User: The target is an FeS cluster biogenesis domain-containing protein from the Terrabacteria group.

Target sequence: MIWGVKLITITETAAGKLKGILDEEGQPEAALRVIVVPSGQGAQYMLALEDAPKSDDLVLSENGVRVVVDTDSLPLLDGAEIDYADSLDRSGFVISNPNIAPTGGGCACGGNCGCGAAH

Starting minibinder: SPPPPPPYVFIPRPGYSPEEVAELAEGASPEEAFFYRVLARIYYLLRRKGGDAKEALIEFARENPRDWEEFVRLQEKYGSEVEERRKKLKQ

Co-folded model of the target and the binder:
Amino acid sequence: MIWGVKLITITETAAGKLKGILDEEGQPEAALRVIVVPSGQGAQYMLALEDAPKSDDLVLSENGVRVVVDTDSLPLLDGAEIDYADSLDRSGFVISNPNIAPTGGGCACGGNCGCGAAH
Amino acid sequence: SPPPPPPYVFIPRPGYSPEEVAELAEGASPEEAFFYRVLARIYYLLRRKGGDAKEALIEFARENPRDWEEFVRLQEKYGSEVEERRKKLKQ
Repeated sequence: MIWGVKLITITETAAGKLKGILDEEGQPEAALRVIVVPSGQGAQYMLALEDAPKSDDLVLSENGVRVVVDTDSLPLLDGAEIDYADSLDRSGFVISNPNIAPTGGGCACGGNCGCGAAH
Repeated sequence: SPPPPPPYVFIPRPGYSPEEVAELAEGASPEEAFFYRVLARIYYLLRRKGGDAKEALIEFARENPRDWEEFVRLQEKYGSEVEERRKKLKQ
């Protein structure tokens, strides 16, 4: 499958935590909207609960939850993954996108960052 | 250097009122109080936008870029604790 790369994914762990939040809010059928907020030198991902997706939104179902994205944001969200980190110190949702994540082999983040060591 | 960890992202709960969130700033350190006051301003804007989180967040960031940058930085520190602090306040 050459063009079937998932646009955005949510892990089973994150979906389970989201379902708990939806139940607490009394909105078990709401979706999770991923929002790209432009700022300064780049953009940040934000999450929000969405109960009324618009007709031009992209709605994806995965792991028993719905994820909603605005189609204008797709180039920044392609390949992104929503996960949930759970440790004694902190817990919360994390969003990563390997298409724009920094690498140890070079400067791949937006802007000037340190270059990693070679082999 | 190792790559940085992915940033934590806070999900604003629609059941909070801006007044409730503002109360979390009472007695907090200056840094934590700033986080709650910005969060309350975002909830106020969310209420005015009829719950449209996309429009509220984009408008807040556009109109308040320095507050937005600091809020985003602080959410990794305080964002996961918001619900627990709200529950304590409501006891």

All structures and binding effects here are predicted, not measured.

The first round mutates the binder from V to I at position 9 and I to V at position 11. Does that improve binding, or is it a liability?

Model: Neither; it's predicted to be neutral, so the starting design remains our reference. I9 adds a contact with target Y45, while the smaller V11 still reaches target L32, L47, L49 and F93.

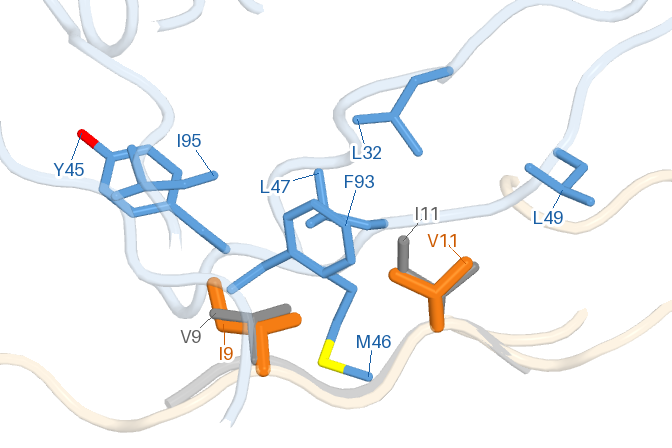
V to I at 9 and I to V at 11 near target Y45, L47 and F93, with old side chains gray, new ones orange and target residues blue. In every panel, a dashed line is a polar contact in that particular model; the text follows the consensus of the predictions, so the two can differ.

User: Do P to Q at position 7 and I to L at position 11 compromise binding?

Model: No, predicted binding matches the reference, which stays. Q7 hydrogen-bonds to target Q44, Y45 and I95, and L11 additionally reaches target I21 and A48, without evident benefit.

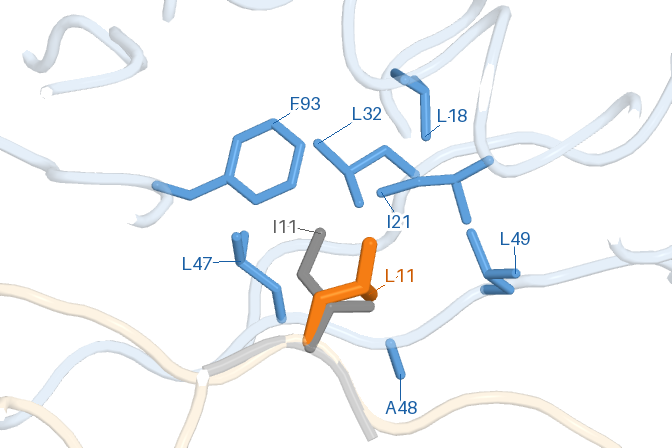
I to L at 11 among target I21, L32, L47 and F93.

User: How do F to Y at position 10 and P to L at position 12 alter recognition of the target?

Model: Predicted recognition improves, and this becomes the reference. P12 only grazes target L47, whereas L12 forms backbone hydrogen bonds with target L47 and L49 and rests against A48. Leucine has the backbone NH that proline lacks, which probably helps it pair with this strand. Position 10 stays peripheral, though neither mutation is tested alone.

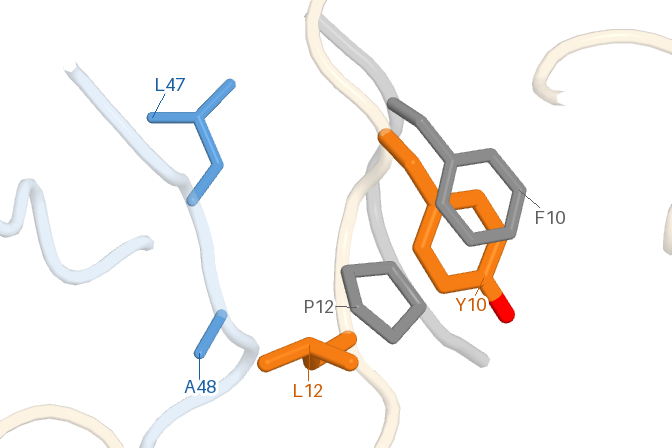
P to L at 12 and F to Y at 10 beside target L47 and A48.

User: Suppose someone swaps W to Y at position 68 and V to Y at position 72. Is that an upgrade?

Model: No, more of a wash in the predictions, so neither is kept. Y68 loses target M46, while Y72 picks it up and hydrogen-bonds to the target's Y45 backbone, perhaps an even trade.

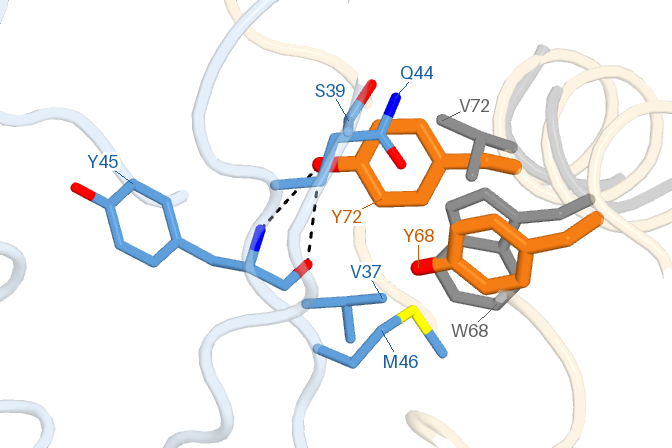
W to Y at 68 and V to Y at 72 near target V37, Q44 and M46.

User: Do P to N at position 3 and L to Q at position 12 improve binding, or are they a liability?

Model: They're a large predicted liability and are dropped. Position 3 has no stable target contact either way. Q12 keeps the backbone bonds, but binder I11 loses target A48 and L49. A polar side chain may suit this hydrophobic stretch poorly.

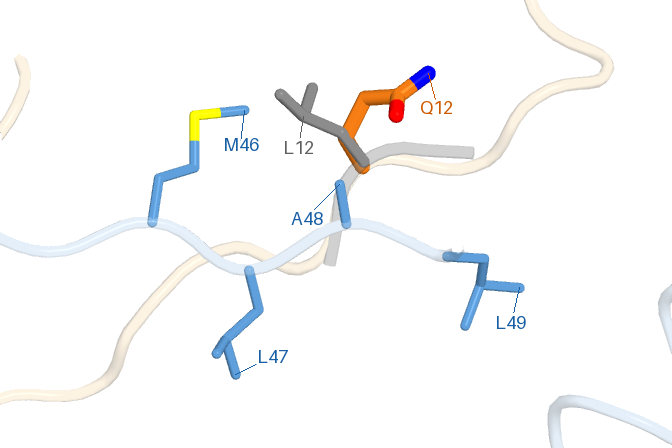
L to Q at 12 beside target L47, A48 and L49.

User: Do P to I at position 7 and W to M at position 68 compromise binding?

Model: No, modelled binding is about level, and the reference stands. I7 gains a backbone hydrogen bond with target I95, while M68 keeps target V37 but loses M46.

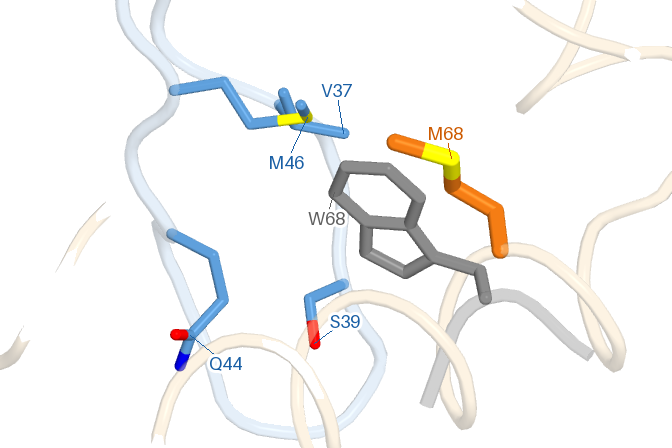
W to M at 68 near target V37 and M46.

User: How do P to E at position 5 and I to L at position 11 alter recognition?

Model: Predicted recognition is essentially unchanged, so neither carries forward. Previously unengaged, position 5 now forms a salt bridge with target R90. L11 trades target L32 for I21, and binder Y16 lets go of target E25.

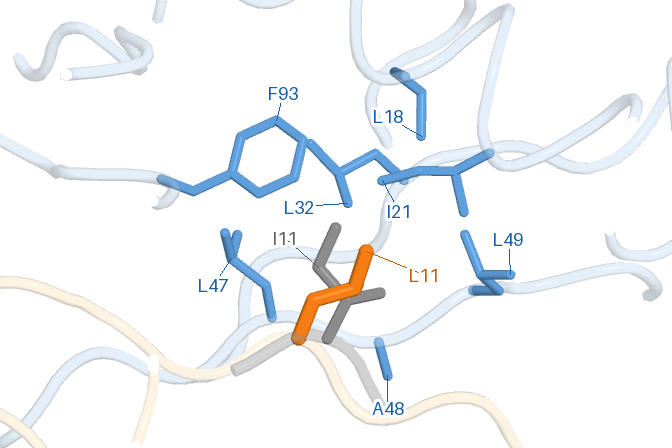
I to L at 11 near target I21, L32 and L49.

User: Would Y to W at position 16 and V to I at position 72 be an upgrade?

Model: No, a predicted wash that leaves the reference in place. Both residues repeat their predecessors' roles: W16 hydrogen-bonds to target E25, and I72 leans on target Q44.

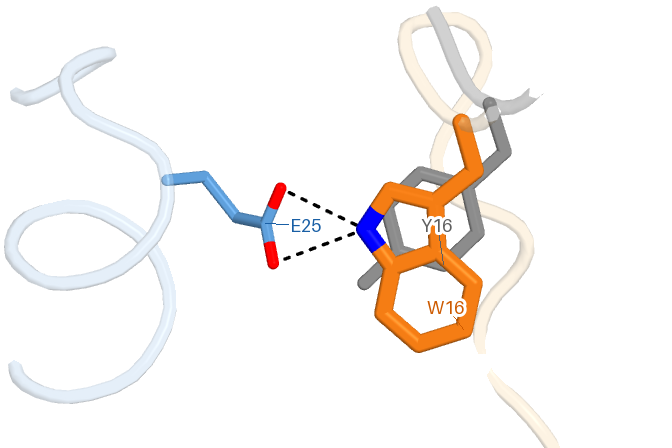
Y to W at 16 beside target E25.

User: Are L to F at position 12 and P to K at position 14 an improvement or a liability?

Model: Neither; they're computed to be neutral and aren't adopted. The nonpolar F12 preserves the backbone pairing and adds target M46. K14 exchanges contact with target L49 for a salt bridge to D51, while binder D52 loses its bridge to target K54.

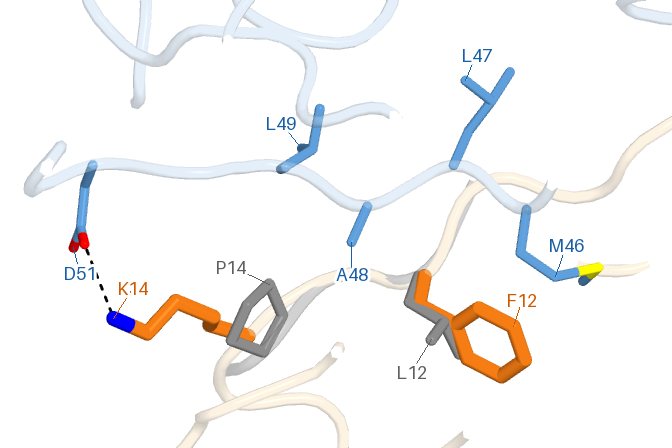
L to F at 12 and P to K at 14 near target M46, A48 and D51.

User: Do L to K at position 12 and R to N at position 86 compromise binding?

Model: Yes, severely in the prediction, so both are discarded. The binder can't be placed reliably, leaving its new contacts unknown. Since R86 only brushes target E25, the likelier cause is a charge where L12 meets target A48.

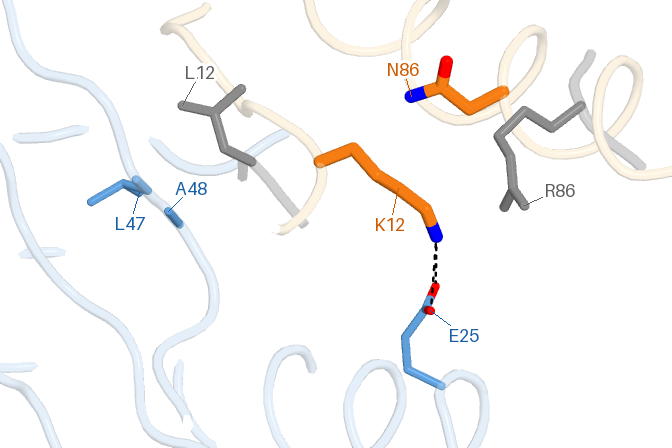
L to K at 12 and R to N at 86 with target E25, L47 and A48.

User: How do R to W at position 13 and A to Y at position 53 alter recognition?

Model: Predicted recognition worsens, and the reference holds. W13 still touches target E25 but cannot form arginine's salt bridge, and binder Y16 loses E25 too. These losses may outweigh a new bridge from binder R86 to E25 and Y53's closer fit against target I35 and A48.

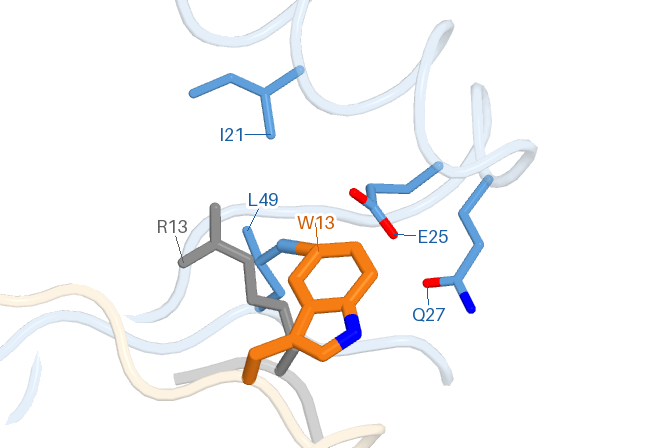
R to W at 13 near target E25 and L49.

User: Suppose someone swaps I to A at position 11 and L to A at position 12. Is that an upgrade?

Model: No, a large predicted downgrade, and it isn't kept. A11 loses most of isoleucine's hydrophobic contacts, and A12 loses the backbone pairing. The binder shifts, and its Y8 leaves target A85, R90 and S91. Two methyl groups are probably too small to anchor this loop.

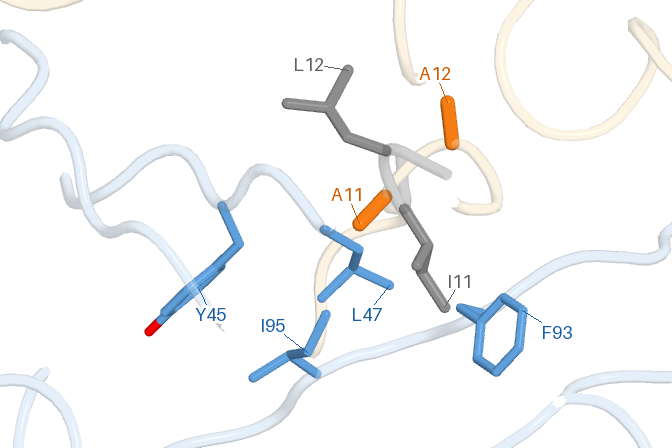
I to A at 11 and L to A at 12 near target L47 and F93, with the old binder overlaid on the new pose.

User: Do E to D at position 76 and S to R at position 80 help binding or hurt it?

Model: Neither, by prediction, so the reference stays. D76 retains the salt bridge to target R90. R80 keeps the hydrogen bond to the target's S91 backbone and adds packing, possibly offset by repulsion from R90.

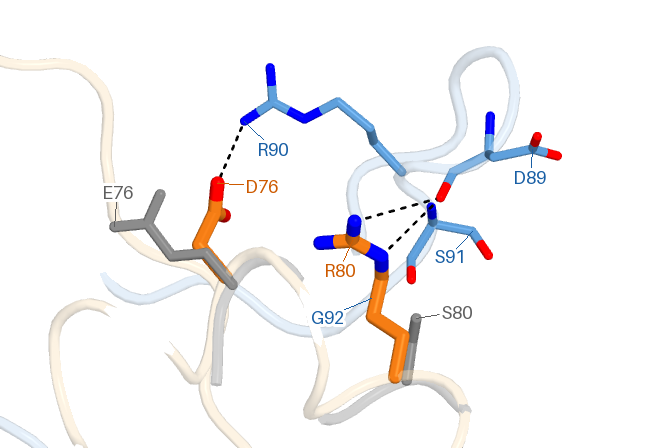
S to R at 80 and E to D at 76 near target R90 and S91.

User: Do L to Y at position 12 and P to V at position 14 compromise binding?

Model: Yes, predicted binding is far worse, and both are dropped. Y12 keeps the backbone bonds and adds target M46, but binder positions 13 and 14 lose target L49, and Y16 loses its hydrogen bond to target E25. Tyrosine's hydroxyl or the branched valine may fit poorly; the contacts don't fully explain so large a drop.

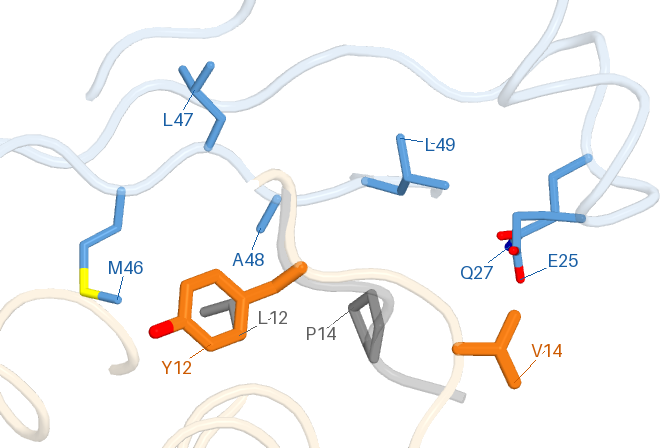
L to Y at 12 and P to V at 14 near target E25, M46 and L49.

User: How do P to Q at position 7 and P to K at position 14 alter recognition?

Model: Predicted recognition improves, making this the new reference. Where P7 only skims the surface, Q7 hydrogen-bonds to the backbones of target Y45 and I95. K14 keeps target L49, adds Q27 and forms a salt bridge with D51. Each mutation appears in an earlier neutral round with a different partner, so neither earns sole credit.

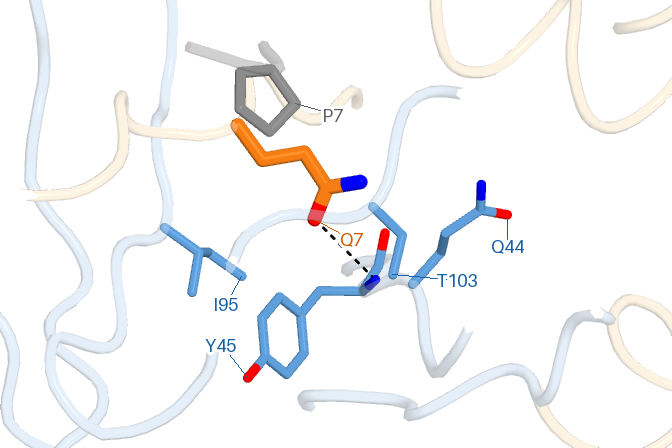
P to Q at 7 near target Y45 and I95.

User: Would Y to W at position 8 and E to T at position 69 be an upgrade?

Model: No, they're expected to be a wash and aren't kept. W8 covers the same patch as tyrosine, including target A85, R90 and V94. T69 gives up a hydrogen bond to target Q44 at no apparent net cost.

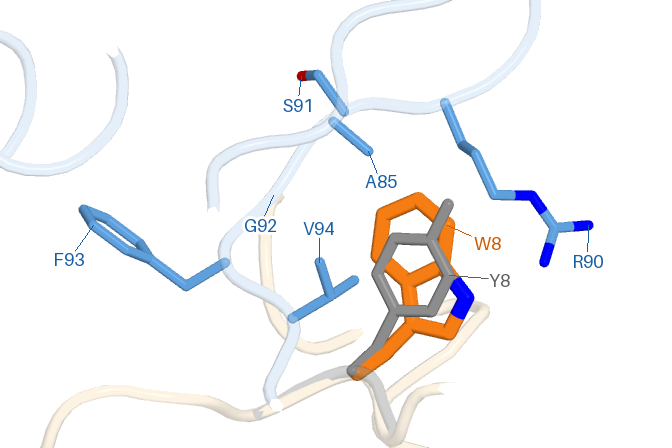
Y to W at 8 against target A85, R90 and V94.

User: Which design is best overall, and what does this target want?

Model: The best has Q7, Y10, L12 and K14, and is predicted to bind far better than the start, with a confidently modelled interface.

Final sequence: SPPPPPQYVYILRKGYSPEEVAELAEGASPEEAFFYRVLARIYYLLRRKGGDAKEALIEFARENPRDWEEFVRLQEKYGSEVEERRKKLKQ

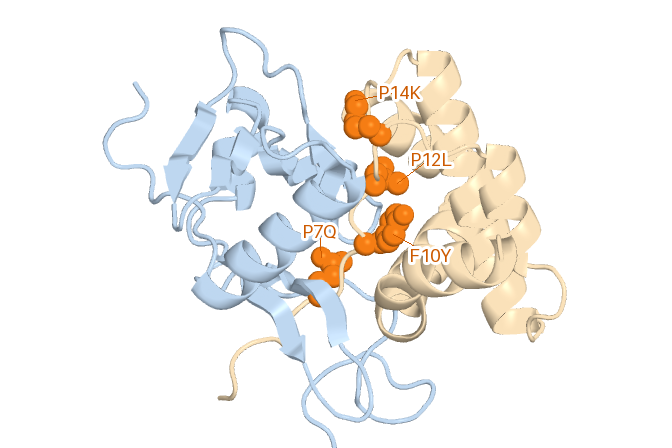
The final complex, with the target pale blue, the binder pale orange and side chains that differ from the start as orange spheres.

The predictions favor a binder loop whose backbone pairs with the target's strands: position 7 with target I95, 9 with F93, and 12 with L47 and L49. Along it, they favor an aromatic at 8, aliphatic residues at 9 and 11, and a sizeable nonpolar residue at 12. Polar contacts flank this core, from binder Q7 to the target's Y45 backbone, R13 and Y16 to target E25, and K14 to target D51.

The binder's helices add L57 and W68 against target M46, and salt bridges from K54 to target D70 and E76 to target R90. The mutations tried at 68, 69, 72, 76 and 80 are tolerated without gain. Although mutations come only in pairs, the predictions argue against proline or a polar or charged residue at 12, shrinking 11 and 12 together, and giving up the positive charge at 13.